The target is the flavodoxin-like domain of the self-sufficient cytochrome P450 monooxygenase CYP505E5 from Aspergillus niger.

Target sequence: VSFFYGSNSGTCKALAHQLASNMMSRGYTTQKLAPLDNAVGNLPRDQPVIILTTTYDGQPTDDAKKFVAWLETGNVPSLQGISYAVFGCGHHDWTQTFYRIPILIDDLMHKAGATRLAPRGAANAAVSDLFSDLEAWEETSL

Starting minibinder sequence: GLYAVQLFVTNPRVKEEVLREVDELFRRIREAETEEEVEAVMEELRRVLLEWKRRHPGVRFRALAFPSESVGGRLFTVDIPPN

Predicted complex (target, then binder):
């Protein structure tokens, strides 16, 4: 499994480490755990891709800007054969803007031909525990 | 450093107060040269967070120390659930 995160504050990076550790205890191998920008031109087809990211002031995090730009330009090659899941993490006071980037990535990857392994997961620190939301998503969807 | 650390507290005002109290502990984790040093600091952090839980029994306190640059490194976790 390859994990890619978008994280200015370290929240989604920490959650990616926790998820990778939980999946390793279930017998999965972690091939990569890296910033989302490292996935430009490097999305594997021979293993699942798990993306954990957030929205920062309506925009990608600093380590996800190149990846989002790559998907948005329409210059991305076909992503057919790539299997992926997206988890959006964040904290909000009822606005939809803090999930904008996870939704955008999910929609653009699917449009480019990638296959969803799971419905997009979401965590909201304002109403729940982020680790519990991640754990529930792993249990039900992965 | 070899490790990064993140604090998760389900009450934002409590989180701010905890961060001020544990700032030196977090610096020691980030500057640690061995996993044994990280483990020792995380044990100190657990004791601090247990005292915070006593004053705020409905609040969950978590800390995660994780490798900054490597994959598959050891994780160190403190998880203190609410009553």

All structures and binding effects described here are computed, not measured.

The first trial tests F66L+L75T, and the variant is predicted to bind far less strongly than the starting design. Binder Phe66, on the second strand, lies against the target's helical Lys13, Ala14 and His17, while Leu75, in a loop, meets target His17 and Ser21. Both replacements offer less nonpolar surface, but the variant has no reliable placement, and their effects cannot be separated.

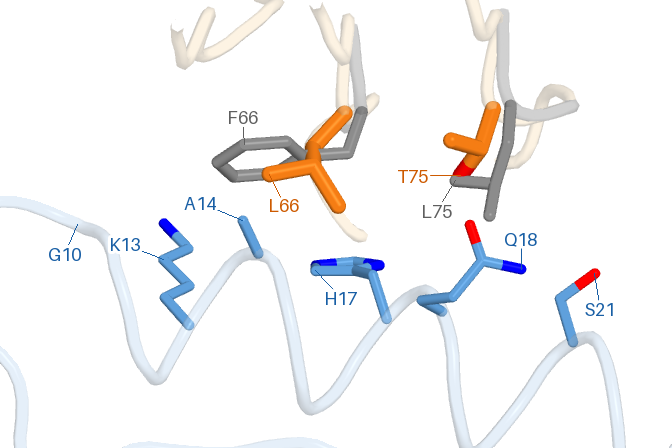
F66L+L75T overlaid on the earlier pose near target Lys13, Ala14, His17 and Ser21, with old side chains in gray, new ones in orange and target residues in blue. In every panel, a dashed line is a polar contact in that particular model; only those that persist from model to model count as bonds in the text.

When introduced alone, F66I greatly impairs predicted binding. The complex is again uncertain. Isoleucine keeps the position hydrophobic, so the target's Lys13, Ala14 and His17 probably need the size or flat face of the ring.

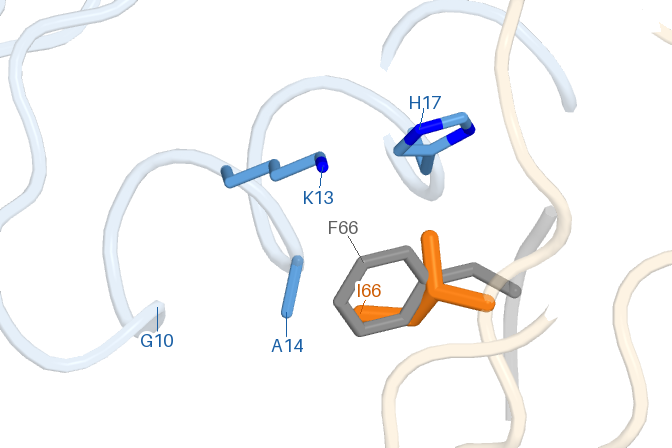
F66I overlaid on the earlier pose near target Lys13, Ala14 and His17.

F8L is classed as affinity-reducing in the prediction. Binder Phe8, on the first strand, contacts target Ala14, Leu130 and Phe131. The variant cannot be placed with confidence, but leucine plausibly fills this nonpolar patch less well.

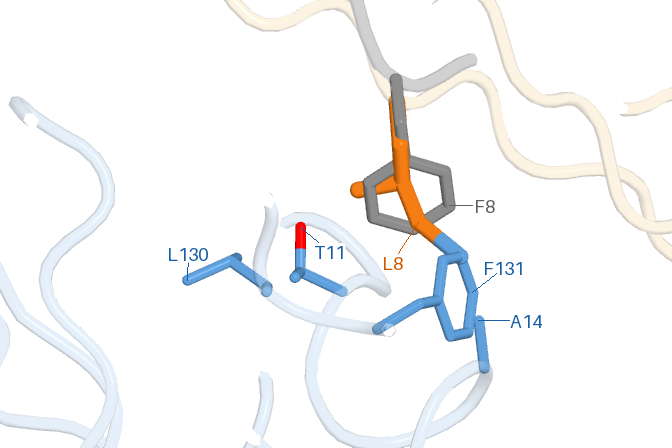
F8L with target Ala14, Leu130 and Phe131.

Modelled binding under R62E+L64V is severely impaired. On the binder's second strand, Arg62 forms a salt bridge with target Asp129 and leans on Phe131, while Leu64 meets target Ala14 and Phe131. No dependable complex emerges. Glutamate may repel Asp129 and valine may fall short of its neighbours, and either could account for the result.

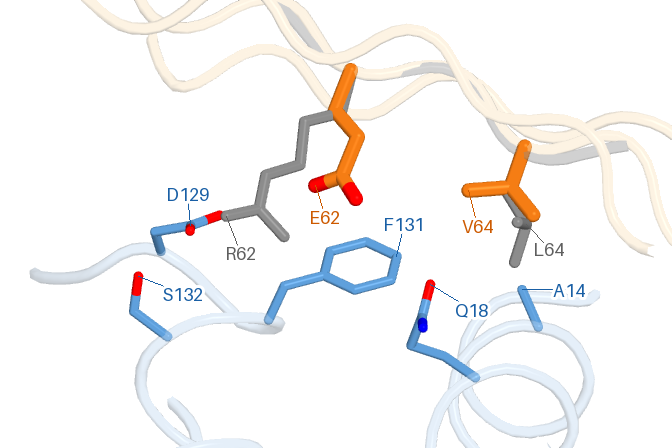
R62E+L64V overlaid on the earlier pose near target Ala14, Asp129 and Phe131.

For F66E, the computed verdict is a large loss, with the binding mode unresolved. A carboxylate could in principle pair with target Lys13, but it apparently cannot stand in for the ring's contact with the helix.

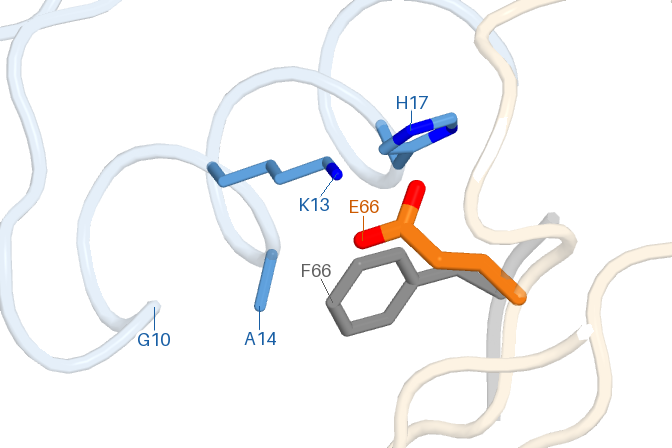
F66E overlaid on the earlier pose near target Lys13, Ala14 and His17.

The Q6Y variant is predicted to bind much more strongly than the running best. Binder Gln6, on the first strand, hydrogen-bonds to the backbone of target Ser9 and contacts Gly10 and Ala14. Tyrosine gives up that bond for one to Thr11 and spreads across Gly10, Thr11, Ala14 and Phe131, which suggests that a ring with a polar tip suits this site. Binder Val71 and Leu75 also gain contact with target Lys32 and Gln18, respectively, while Leu64 leaves target Ala14. Q6Y is carried forward.

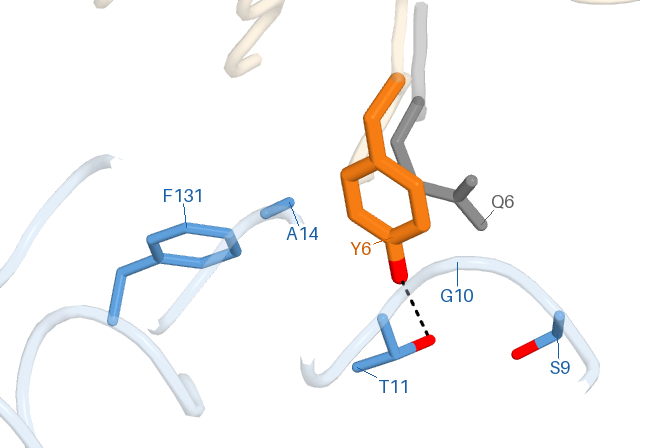
Q6Y with target Ser9, Gly10, Thr11, Ala14 and Phe131.

Introducing Y6E sharply weakens predicted binding and leaves the complex poorly defined. Glutamate can accept hydrogen bonds, but it lacks the ring that spans target Gly10 to Phe131 and probably pays a cost for burying its charge.

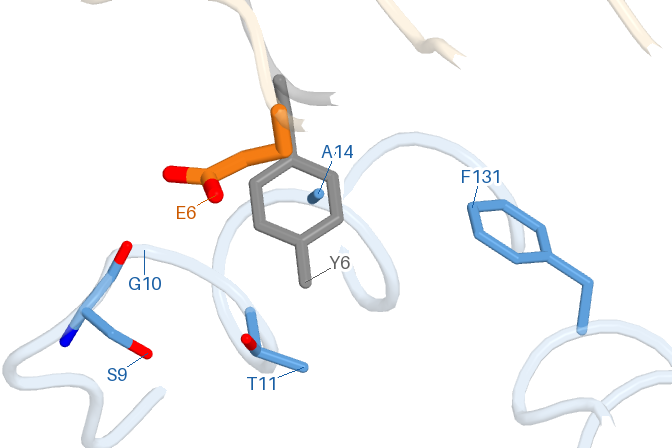
Y6E with target Gly10, Thr11, Ala14 and Phe131.

T77V is computed to be about affinity-neutral. On the binder's third strand, threonine and the similarly shaped valine both only graze target Gln18, so the hydroxyl seems to matter little. The mutation is not kept.

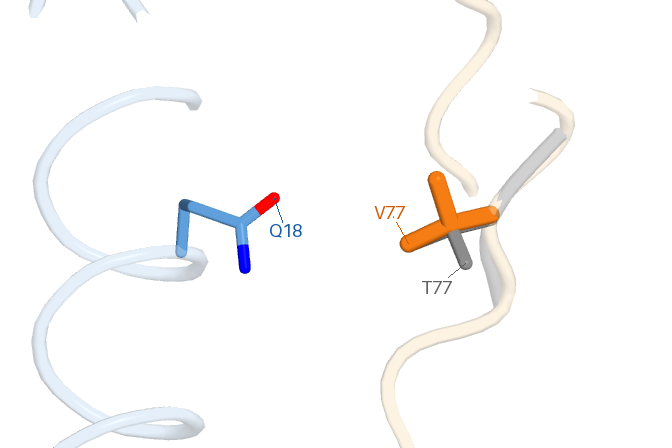
T77V with target Gln18.

Predicted binding under A4D+R27E is improved. Binder Ala4, on the first strand, has no persistent target contact, whereas Asp4 forms a salt bridge with target Lys13. Position 27, in the binder's first helix, has no lasting contact before or after. The bridge is the likelier explanation, although neither mutation is tested alone, and both enter the running best.

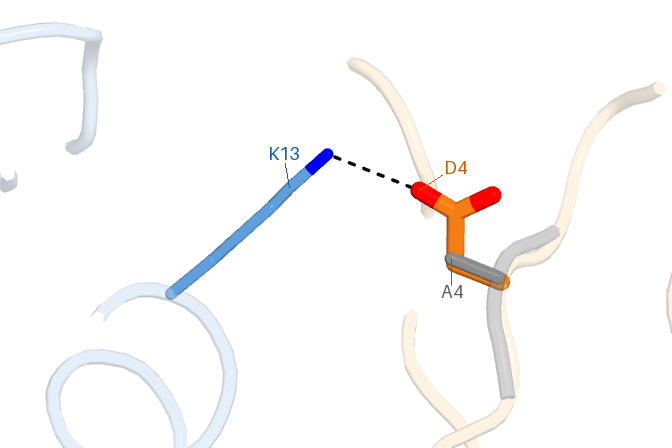
A4D with target Lys13.

The modelled verdict on D4W+L75Y is a large loss. Tryptophan removes the charge that pairs with target Lys13, and tyrosine may crowd the site that Leu75 occupies at target His17, Gln18 and Ser21. With the variant's position uncertain, the cause remains open.

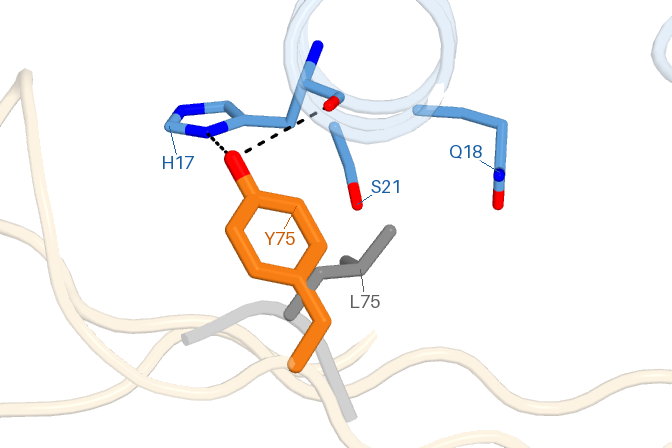
L75Y with target His17, Gln18 and Ser21.

The F66L variant, now a single mutant, is expected to bind far less strongly than the running best. Leucine still reaches target Lys13, Ala14 and His17. However, binder Tyr6 loses its hydrogen bond to target Thr11 and its contact with Thr11 and Ala14, where binder Phe8 moves in. The Phe66 ring may therefore help to seat the neighbouring side chains as well as cover the helix.

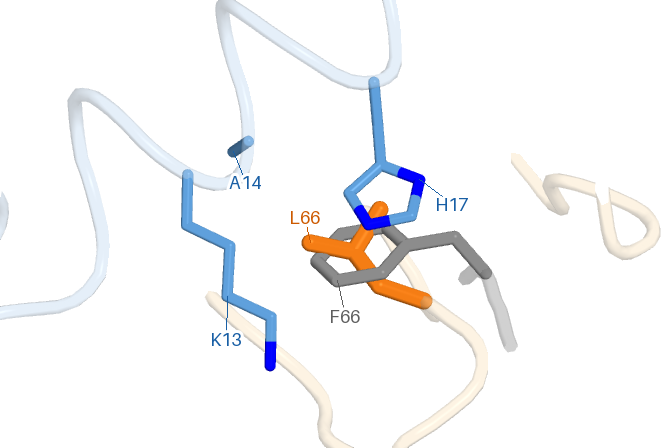
F66L with target Lys13, Ala14 and His17.

In this binder, R62Q greatly impairs computed binding. By this stage Arg62 hydrogen-bonds to target Ser132, besides bridging to Asp129 and resting against Phe131. The variant finds no convincing fit, which suggests that a shorter, neutral amide cannot replace the charged guanidinium group.

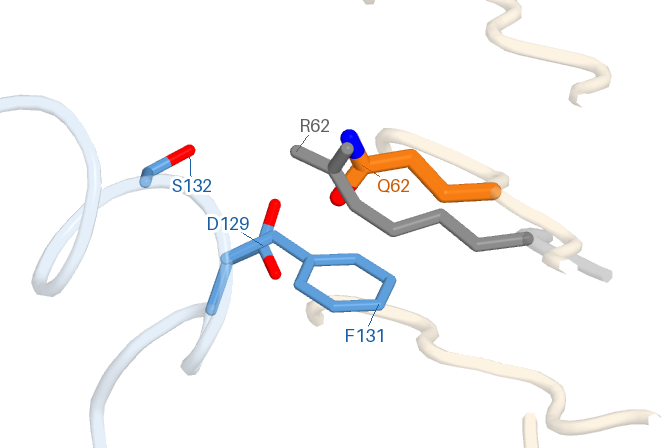
R62Q with target Asp129, Phe131 and Ser132.

L64N is predicted to be strongly affinity-reducing. Asparagine keeps the contact with target Phe131 and adds a hydrogen bond to Gln18, and the backbone of binder Pro67 gains one to target His17. Meanwhile, binder Arg62 loses its bonds to target Asp129 and Ser132, and Val71 leaves target Leu33. The new polar contacts apparently do not make up for these losses and the missing leucine surface.

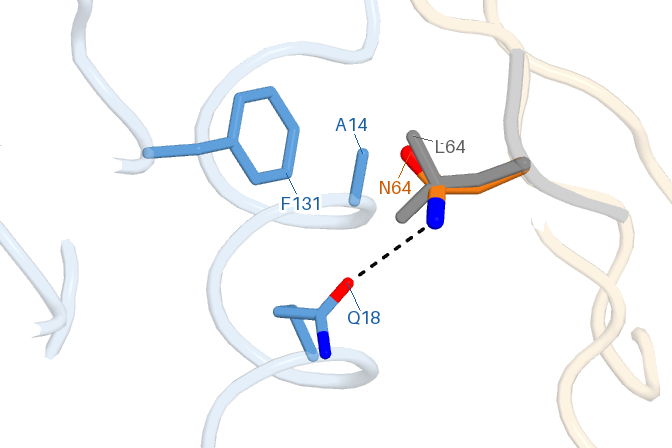
L64N with target Ala14, Gln18 and Phe131.

Modelled binding under R60L+R62K is heavily impaired. Arg60, in a binder loop, also forms a salt bridge with target Asp129, which leucine reduces to a simple contact. Lys62 keeps its own bridge and the contact with target Phe131, but not the hydrogen bond to Ser132. Retaining one positive charge here seems insufficient, although the mutations' shares are unknown.

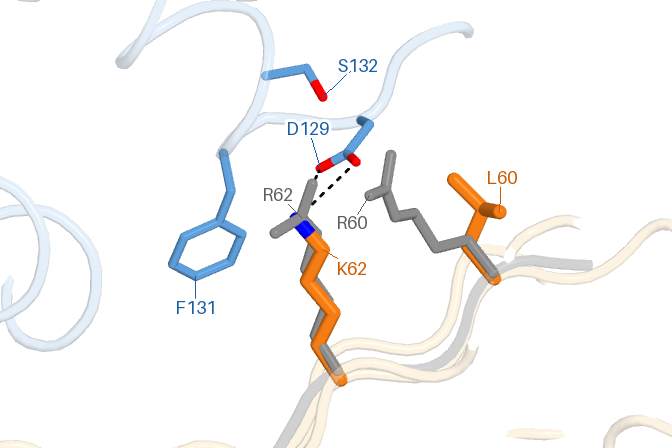
R60L+R62K with target Asp129, Phe131 and Ser132.

L75A returns a large predicted loss. Leucine covers target His17, Gln18 and Ser21, whereas alanine only brushes His17 and Ser21. The interface also shifts: binder Phe8, Leu64 and Val71 lose target Leu130, Phe131 and Lys32, respectively, while Leu64 regains target Ala14 and Ser70 engages target Leu33 and Ala34. Leu75 probably steadies the binder against the helix.

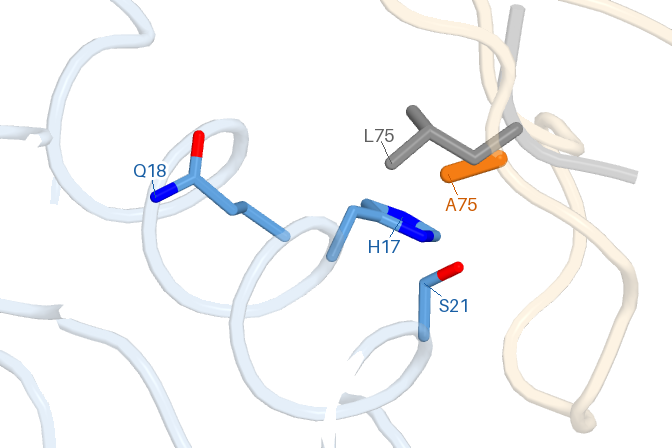
L75A with target His17, Gln18 and Ser21.

The D4L variant is predicted to bind much less strongly than the running best. Leucine cannot form the salt bridge and scarcely reaches target Lys13. Binder Tyr6 also loses its hold on target Thr11 and Ala14, despite new contacts from binder Phe8 to target Ala14 and binder Thr10 to target Asp129. The result supports a role for the negative charge at position 4.

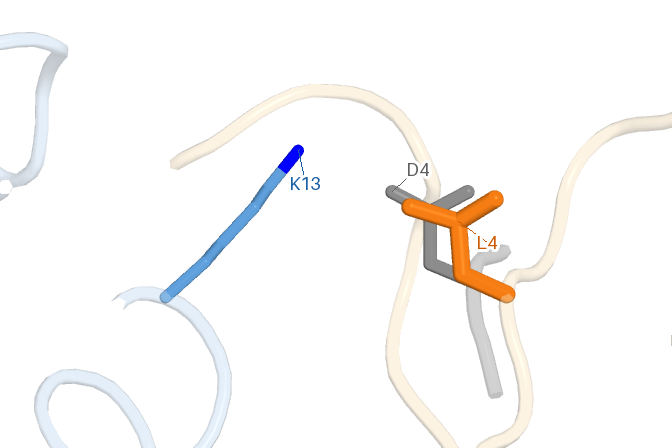
D4L with target Lys13.

Introducing S70G improves predicted binding. In this binder loop, serine makes only marginal contact with target His17, and glycine with His17 and Leu33. The contacts do not explain the gain, although glycine may let the loop adopt a more favorable shape. S70G is carried forward.

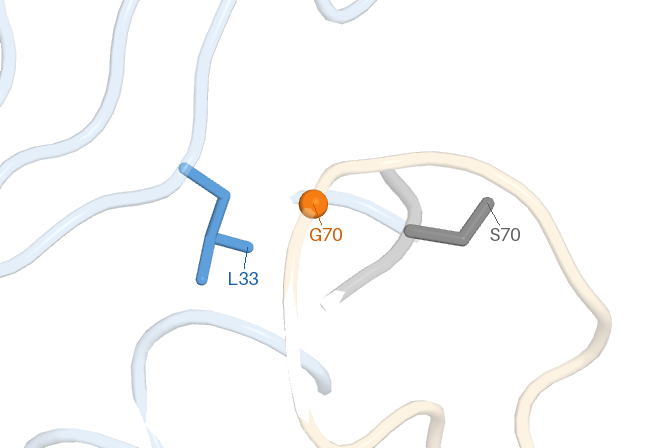
S70G with target Leu33.

Y6F+G70D is classed as affinity-reducing by the computation. Phenylalanine keeps the ring's contacts but cannot hydrogen-bond to target Thr11. Asp70 meets target Ala34 and hydrogen-bonds to Asn38, while binder Ser68 loses its backbone bond to target Lys13 and Val71 leaves target Thr30 and Lys32. The missing hydroxyl, the altered loop or both may be responsible.

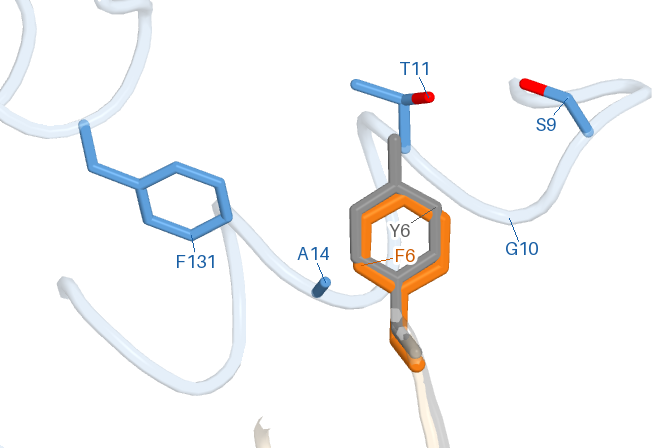
Y6F with target Gly10, Thr11, Ala14 and Phe131.

Predicted binding under R60N+R62A is severely impaired, and no reliable complex is obtained. The mutations remove both positive charges that pair with target Asp129, along with the long side chain that reaches Phe131 and Ser132. This agrees with the other replacements of Arg62, although Arg60 is never changed alone.

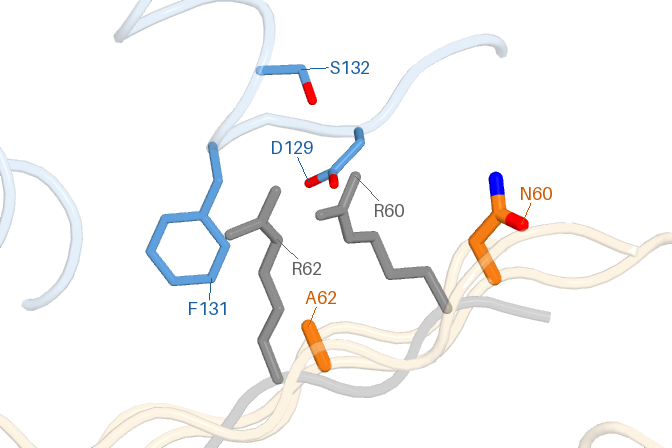
R60N+R62A with target Asp129, Phe131 and Ser132.

The best design overall carries A4D+Q6Y+R27E+S70G. It is predicted to bind far more strongly than the starting design, with a confidently modelled interface.

Final sequence: GLYDVYLFVTNPRVKEEVLREVDELFERIREAETEEEVEAVMEELRRVLLEWKRRHPGVRFRALAFPSEGVGGRLFTVDIPPN

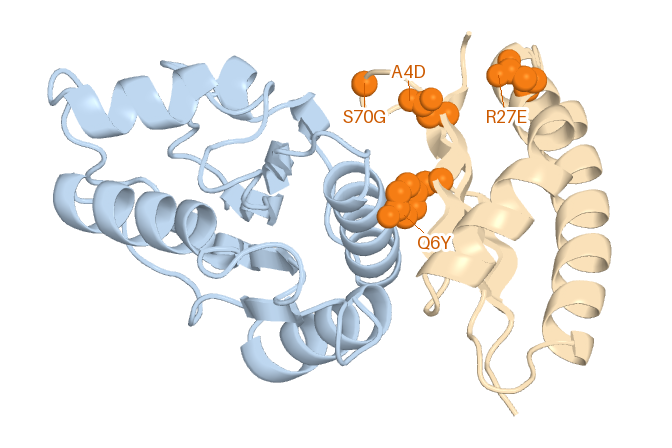
The final complex, with the target in pale blue, the binder in pale orange and side chains that differ from the start as orange spheres.

The predictions favor a binder that covers the target's Lys13 to Ser21 helix and the Phe131 patch with well-fitted rings and leucines. Tyr6 spans target Gly10, Thr11, Ala14 and Phe131 and hydrogen-bonds to Thr11, Phe8 sits against target Asp129, Leu130 and Phe131, and Phe66 covers target Lys13, Ala14 and His17. Leucine is preferred at binder position 64, against target Phe131, and at 75, against target His17, Gln18 and Ser21.

They also favor complementary charges around this core: Asp4 for target Lys13, and Arg62 for target Asp129, probably supported by Arg60. Glycine is preferred at binder position 70, in the loop where Ser68 bonds to target Lys13 through its backbone and Val71 meets target Thr30, Lys32 and Leu33. Position 77 accepts threonine or valine. The changes to avoid are aliphatic replacements for Phe8 or Phe66, acidic residues at positions 6 or 66, smaller or polar replacements for Leu64 or Leu75, and loss of the charge at positions 4 or 62.